Scientist: The target is a DUF5049 domain-containing protein from Eubacteriales.

Target sequence: MTDTKERIKAGVKYVASTGITNMFDSPMVQRIAFDNGYYELVNFIEEHKKEYGHLILTGDFPEDFEP

Starting nanobody, numbered sequentially along the chain: QVQLQESGGGLVMTGGSLRLSCAVSGRIPSIINMAWFRQAPGKEREFVSGMLWALGFTYSADSVKDRFTISRDKTKNTVYLQMNSLKPEDTAVYYCAAQVSRGSYSQRSEKAYDYWGQGTQVTVSS

In silico complex, binder last:
Amino acid sequence: MTDTKERIKAGVKYVASTGITNMFDSPMVQRIAFDNGYYELVNFIEEHKKEYGHLILTGDFPEDFEP
Amino acid sequence: QVQLQESGGGLVMTGGSLRLSCAVSGRIPSIINMAWFRQAPGKEREFVSGMLWALGFTYSADSVKDRFTISRDKTKNTVYLQMNSLKPEDTAVYYCAAQVSRGSYSQRSEKAYDYWGQGTQVTVSS
């Protein structure tokens, strides 16, 4: 797993741990991530929306995905 | 067509512990979140603790975060709530809930959750 993938998951963990929003409310997830320094997650959601949904539903990045 | 069944409730003394279980059965679609809610007599149902199911990341209400722990066993399709240092204020019916629909409701809001168990009574005595 690349360092970028690890940082994306760390952002997801942080946003989820707050319980403030639905993890499929992408604009709010991005806002929380940005305000707390998880910029890799912000960029991932912006550029790879389908891959973000896959991560939330399965816990894994798509098999061929490289950020 | 998801069915949720809570168990593990009962009577316990102040300072005691209980572990609640919620078995998930039926035709199980991709679950986004699992959560515990509780309702004391004459009060509105309130959020207790929740989990992003696939990744296992958890969150809890401030009033319980140092005492209650949500966990899961994916092989049994079961979610747990470990309740420690129980207080009379924790007396309530505890409900398990599952989110399978996408949306924008807060994970702490009961509106985010599509399936609900029937509840299990927890009574904490002095």
């Amino acid at each position: 797993m690349t360092d970028t993938k690890e940082r994306i998951k760390a952002g997801v963990k942080y946003v989820a741990s707050t319980g403030i929003t639905n993890m499929f409310d992408s604009p709010m997830v991005q806002r929380i991530a940005f305000d707390n320094g998880y910029y890799e997650l912000v960029n991932f959601i912006e550029e790879h929306k389908k891959e973000y949904g896959h991560l939330i539903l399965t816990g894994d990045f798509p098999e061929d995905f490289e950020p | 067509q998801v069915q949720l069944q809570e168990s593990g409730g009962g009577l316990v003394m102040t300072g005691g512990s209980l572990r609640l279980s919620c078995a998930v059965s039926g035709r199980i679609p991709s679950i986004i979140n699992m959560a515990w809610f509780r309702q004391a007599p004459g009060k509105e149902r309130e959020f207790v603790s929740g989990m992003l199911w696939a990744l296992g990341f958890t969150y809890s209400a401030d009033s319980v975060k140092d005492r209650f722990t949500i966990s899961r066993d994916k092989t049994k399709n079961t979610v747990y709530l470990q309740m420690n240092s129980l207080k009379p204020e924790d007396t309530a019916v505890y409900y398990c809930a599952a989110q399978v629909s996408r949306g924008s409701y807060s994970q702490r809001s009961e509106k985010a959750y599509d399936y609900w168990g029937q509840g299990t009574q927890v009574t904490v005595s002095s």

Every structure and effect here is a prediction, with no binding measurements behind it.

The first design swaps the binder's leucine 55 to methionine and serine 104 to tyrosine. In CDR2, Leu55 touches target Gly59; in CDR3, Ser104 touches target Asp25. What happens?

Colleague: The modelled interaction gets stronger, so this becomes the working design. Met55 adds contact with target Lys9, Val12 and Leu55, while Tyr104 stays against Asp25. Methionine's longer, flexible chain may fill that patch better, though this pair cannot separate the effects.

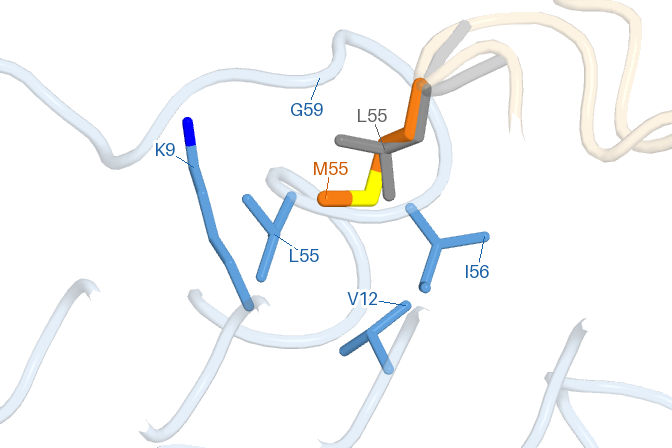
Leucine 55 to methionine near target Lys9, Val12, Leu55 and Gly59, with the old side chain gray, the new orange and target residues blue. Dashes in these pictures mark polar contacts in a single prediction; the discussion ignores those that don't recur across predictions.

Scientist: What about alanine 54 to glutamate with phenylalanine 57 to tryptophan? In CDR2, Ala54 rests on target Thr58, and Phe57 on target Val12, Lys13 and Ala16.

Colleague: That is predicted to be very damaging. Glu54 adds target Leu57, and Trp57 trades Ala16 for Lys9. Either a charge beside leucine or the bulkier ring could be responsible.

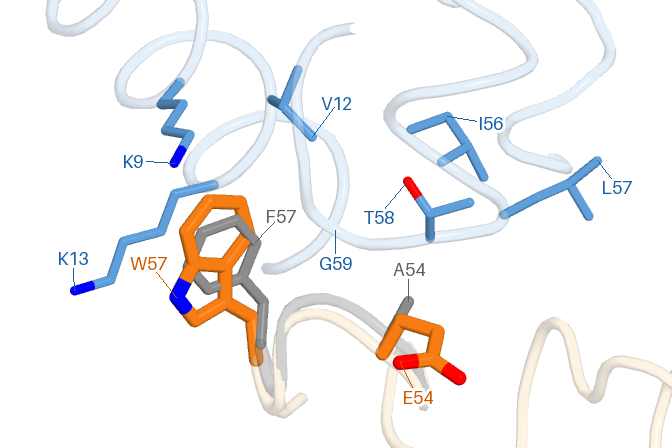
Alanine 54 to glutamate and phenylalanine 57 to tryptophan, with target Lys9, Val12, Leu57 and Thr58.

Scientist: And isoleucine 32 to leucine, in CDR1? Ile32 lies against target Phe24.

Colleague: The modelled interaction weakens. Leu32 keeps Phe24 and reaches target Leu57, but binder Gln99 loses its hydrogen bond to target Asn22. Isoleucine's branching may fit better here.

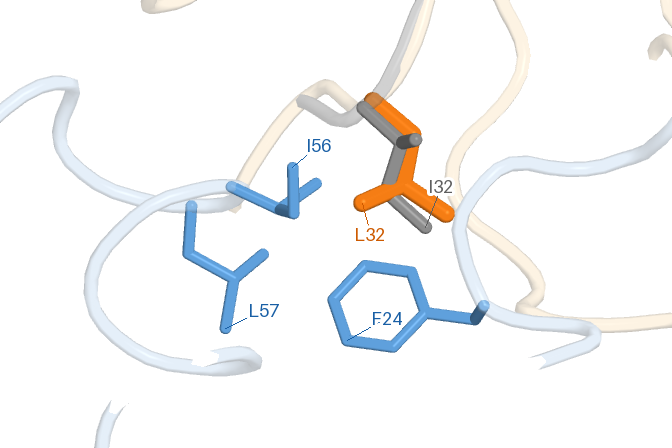
Isoleucine 32 to leucine, near target Phe24 and Leu57.

Scientist: In CDR3, take arginine 102 to glycine and glutamine 107 to leucine. Arg102 meets target Phe24; Gln107 touches target Thr21 and Asn22 and hydrogen-bonds to the Met23 backbone.

Colleague: The modelled interaction gets much weaker. Gly102 leaves Phe24 and only grazes Asn22. Leu107 adds target Gly19 but lacks the Met23 bond, and other CDR3 hydrogen bonds to Asn22 and Gly19 disappear. Either swap might unsettle the loop.

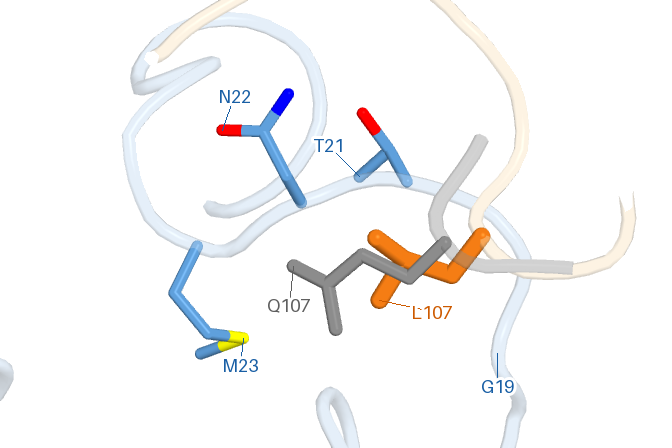
Glutamine 107 to leucine, near target Gly19, Thr21, Asn22 and Met23.

Scientist: How does leucine 52 to alanine fare? This CDR2 residue contacts target Ala16, Met23 and Ile56.

Colleague: It is predicted to be damaging. Ala52 only brushes Ala16, and CDR3's hydrogen bonds rearrange. A methyl group probably leaves this hydrophobic patch underfilled.

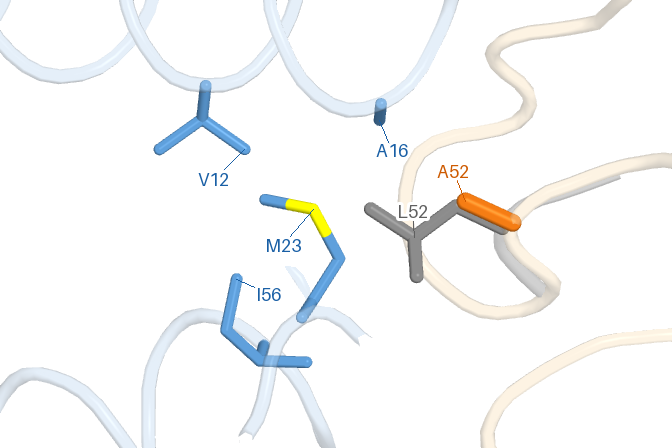
Leucine 52 to alanine, near target Ala16, Met23 and Ile56.

Scientist: Suppose we swap leucine 52 to asparagine, at that same patch, plus serine 30 to asparagine? In CDR1, Ser30 just grazes target Leu57.

Colleague: A much weaker modelled interaction results. Asn30 has no lasting target contact, and Asn52 hardly reaches Ile56. A polar amide likely suits that greasy patch poorly, although the swap at 30 may contribute.

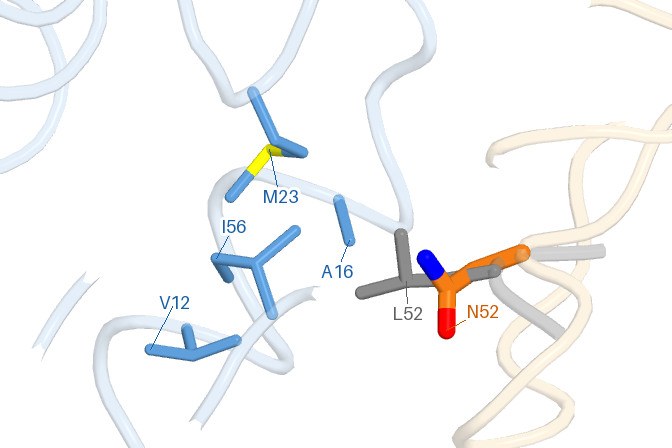
Leucine 52 to asparagine, near target Ala16, Met23 and Ile56.

Scientist: What of phenylalanine 57 to tryptophan alone, where Phe57 covers target Val12, Lys13 and Ala16?

Colleague: By itself it is predicted to be very damaging. Trp57 again exchanges Ala16 for Lys9, while binder Met55 loses Lys9 and gains target Ile56. The larger ring seems to crowd its neighbour. This could explain the earlier pair, leaving glutamate's effect unknown.

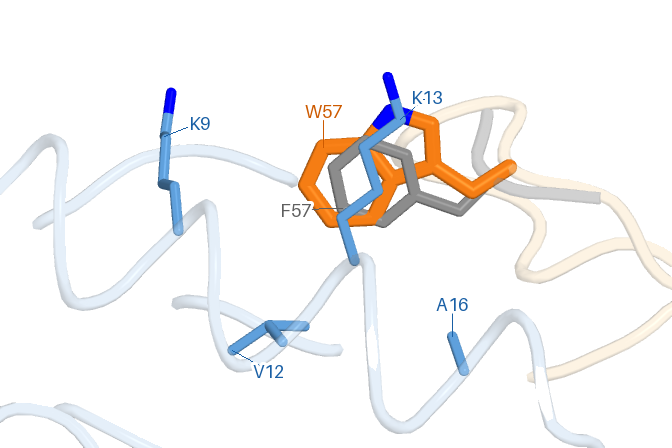
Phenylalanine 57 to tryptophan, near target Lys9, Val12, Lys13 and Ala16.

Scientist: And arginine 102 to lysine, where Arg102 leans on target Phe24?

Colleague: That is predicted to be tolerated, with no real change, so the working design keeps arginine. Lys102 still meets Phe24. Both side chains are long and positive, which may suit an aromatic ring.

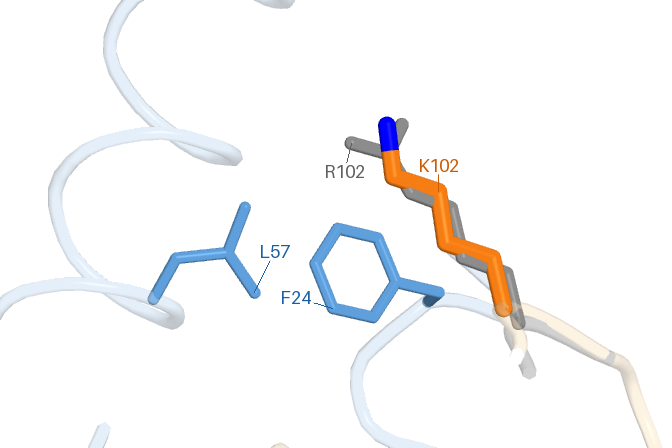
Arginine 102 to lysine, near target Phe24 and Leu57.

Scientist: Consider arginine 102 to leucine with arginine 108 to leucine. Arg102 sits on target Phe24; Arg108, also in CDR3, touches target Gly19 and hydrogen-bonds to the Thr18 backbone.

Colleague: The modelled interaction weakens sharply. The leucines retain Phe24 and Gly19, but the Thr18 bond goes, as do binder Gln99's bond to target Asn22 and Gln107's to target Met23. Lost charge or reach at either position could matter.

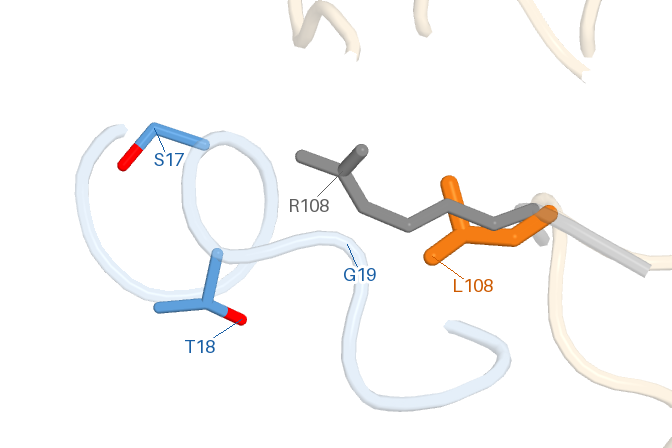
Arginine 108 to leucine, near target Ser17, Thr18 and Gly19.

Scientist: What about alanine 54 to glycine? Ala54 nestles against target Thr58.

Colleague: The swap is predicted to be damaging. Gly54 merely skims target Ile56 through Gly59. Removing the methyl group probably costs a snug contact and may loosen CDR2.

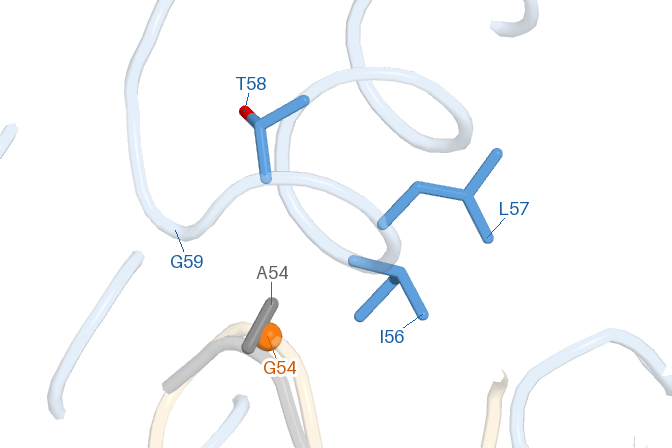
Alanine 54 to glycine, beside target Ile56 through Gly59.

Scientist: And arginine 108 to lysine? Arg108 has that Gly19 contact and Thr18 backbone bond on the target.

Colleague: The modelled interaction stays about the same, and arginine remains. Lys108 touches Gly19 without bonding to Thr18, and binder Gln99 loses its bond to target Asn22. Those bonds appear dispensable, at least with a long, positive residue here.

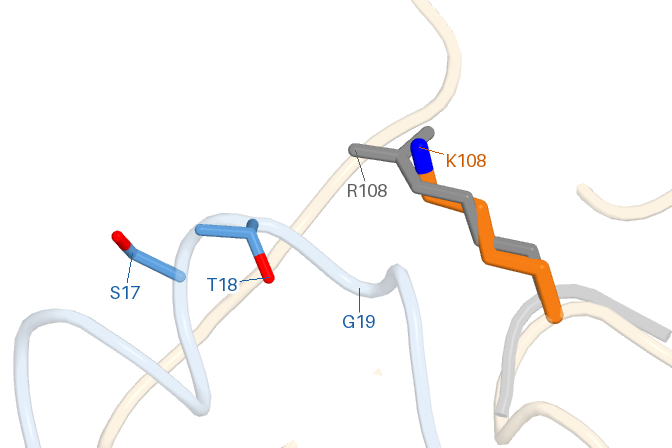
Arginine 108 to lysine, near target Ser17, Thr18 and Gly19.

Scientist: How about tyrosine 104 to histidine? Tyr104 rests on target Asp25.

Colleague: This is predicted to be advantageous and joins the working design. His104 only lightly touches target Thr21, Asn22 and Asp25. Binder Ala54 gains target Leu57, and new backbone hydrogen bonds link binder Ser101 to target Asn22 and Gln107 to target Gly19, replacing bonds from Gln99, Tyr105 and Gln107. Similar rearrangements accompanied the swaps at 52, so the contacts don't explain the gain.

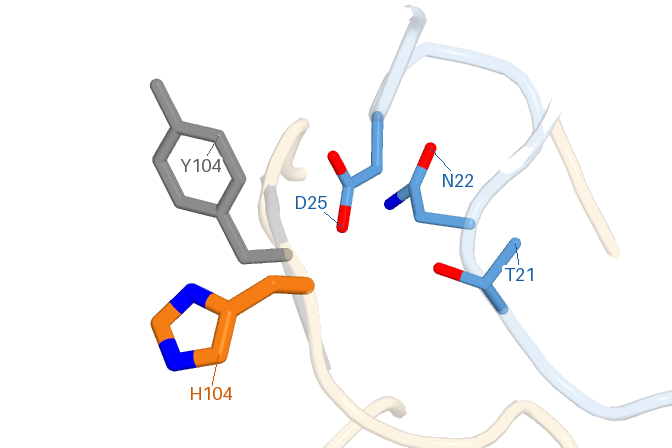
Tyrosine 104 to histidine, near target Thr21, Asn22 and Asp25.

Scientist: What if we reverse methionine 55 to leucine? Met55 spans target Lys9, Val12, Leu55 and Gly59.

Colleague: The modelled interaction gets weaker. The binder's leucine misses Lys9 and Val12, and its Phe57 loses target Ala16. This isolates a benefit from methionine, probably through its reach.

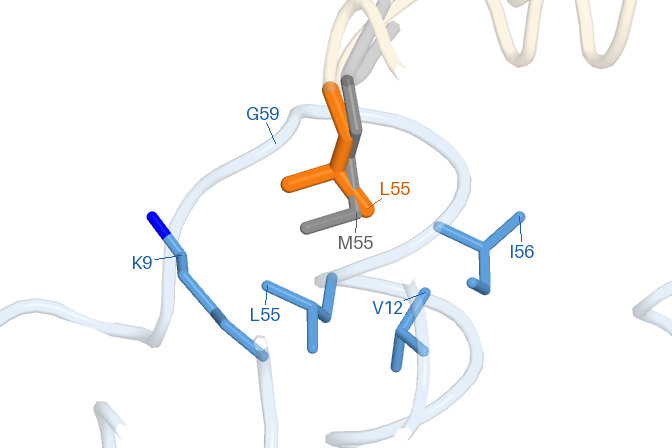
Methionine 55 to leucine, near target Lys9, Val12, Leu55 and Gly59.

Scientist: And arginine 102 to valine, again at the contact with target Phe24?

Colleague: Here the predicted damage is large. Val102 still touches Phe24, but CDR3's bonds shift, binder Leu52 loses target Ala16, and Met55 loses target Gly59. Given lysine's result, hydrophobic contact alone seems insufficient; length, charge or both likely matter.

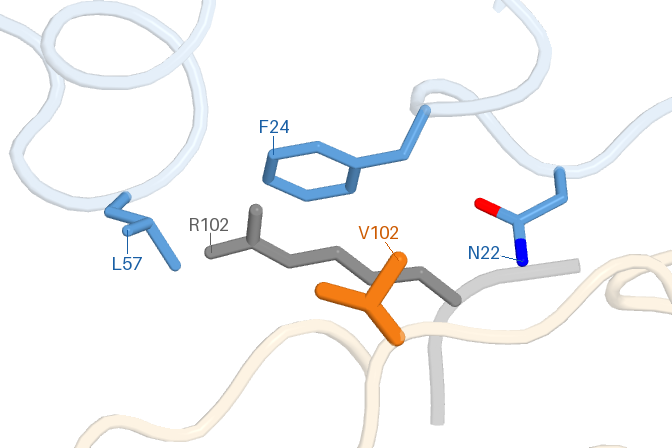
Arginine 102 to valine, near target Asn22, Phe24 and Leu57.

Scientist: What does alanine 54 to asparagine do? Ala54 now touches target Leu57 and Thr58.

Colleague: It makes the modelled interaction far weaker. Asn54 keeps both contacts and hydrogen-bonds to the Leu57 backbone, but binder Leu52 loses target Ala16, and the backbone bonds from Ser101 and Gln107 vanish. The extra bulk may displace the binder, outweighing the new bond.

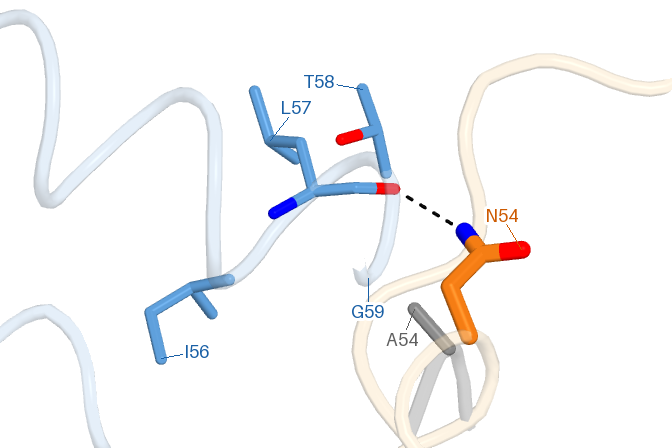
Alanine 54 to asparagine, near target Leu57 and Thr58.

Scientist: Take isoleucine 32 to leucine with arginine 108 to threonine. Ile32 meets target Phe24; Arg108 touches target Gly19 and bonds to Thr18.

Colleague: The pair is predicted to be highly damaging. Phe24 and Gly19 stay in contact, but the Thr18 bond goes, and binder Leu52, Met55 and Phe57 each lose some contact, despite new CDR3 hydrogen bonds. Leu32 was already unfavorable in an earlier design, so threonine's share is uncertain.

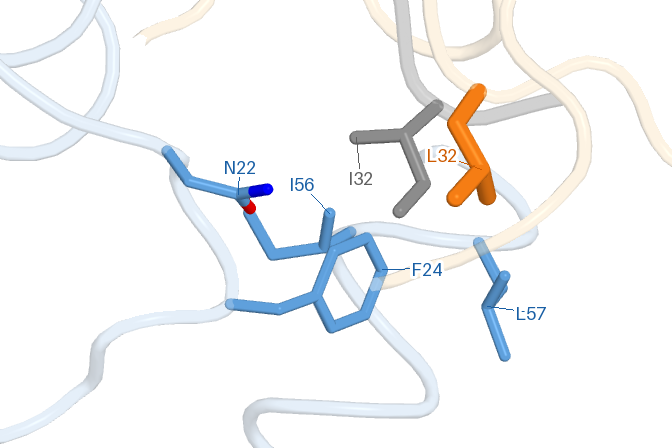
Isoleucine 32 to leucine, near target Phe24, Ile56 and Leu57.

Scientist: And glutamine 99 to leucine, in CDR3? Gln99 now only brushes target Asn22.

Colleague: The modelled interaction strengthens, and the swap is kept. Leu99 also just brushes Asn22. Binder Thr58 gains a backbone hydrogen bond to target Ser17, and Tyr105 one to Asn22, while Leu52 loses target Met23. The benefit may be indirect, through the shape of CDR3.

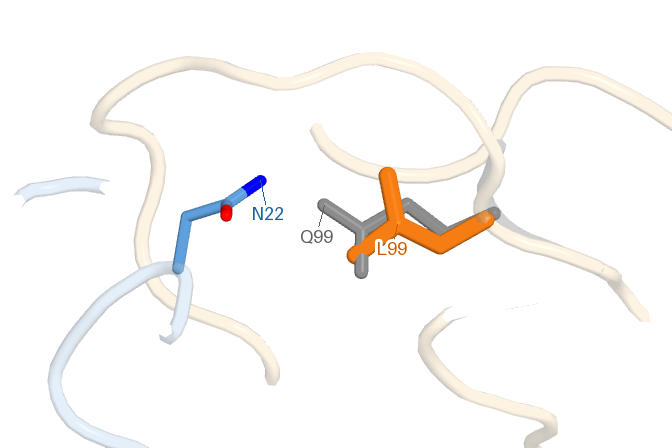
Glutamine 99 to leucine, beside target Asn22.

Scientist: Which design is best overall?

Colleague: That one, carrying leucine 55 to methionine, glutamine 99 to leucine and serine 104 to histidine. Its modelled interaction is far stronger than the starting design's, and its interface is confidently predicted.

Final sequence: QVQLQESGGGLVMTGGSLRLSCAVSGRIPSIINMAWFRQAPGKEREFVSGMLWAMGFTYSADSVKDRFTISRDKTKNTVYLQMNSLKPEDTAVYYCAALVSRGHYSQRSEKAYDYWGQGTQVTVSS

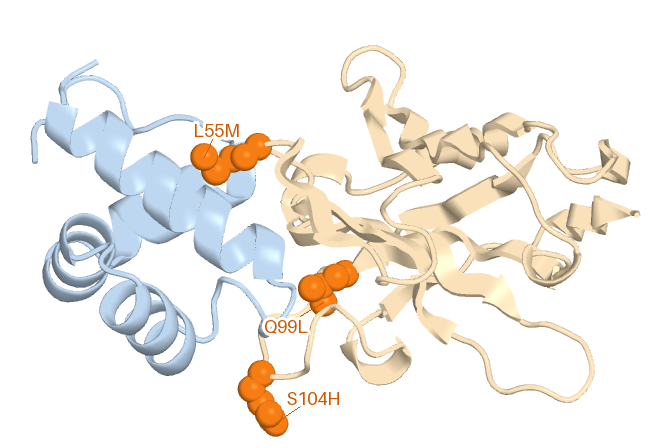
The final complex, with the target pale blue, the binder pale orange and side chains changed from the start as orange spheres.

Scientist: So what does this target want from a binder?

Colleague: The predictions favor closely fitted hydrophobic side chains in CDR2: Leu52 against target Ala16 and Ile56, little Ala54 against target Leu57 and Thr58, flexible Met55 reaching target Lys9 and Val12, and Phe57 over target Val12, Lys13 and Ala16. Target Phe24 suits binder Ile32 and a long, positive residue at 102.

CDR3 follows target Thr18 through Asn22 with hydrogen bonds largely involving backbone atoms. There the predictions favor Leu99, His104, and arginine or lysine at 108. Binder Gln107 is worth retaining, though never changed alone.

They argue against leucine at 32 or 55, shrinking 52, glycine or asparagine at 54, tryptophan at 57 and valine at 102. An added contact or hydrogen bond is no guarantee of a predicted gain, especially when the fit suffers elsewhere.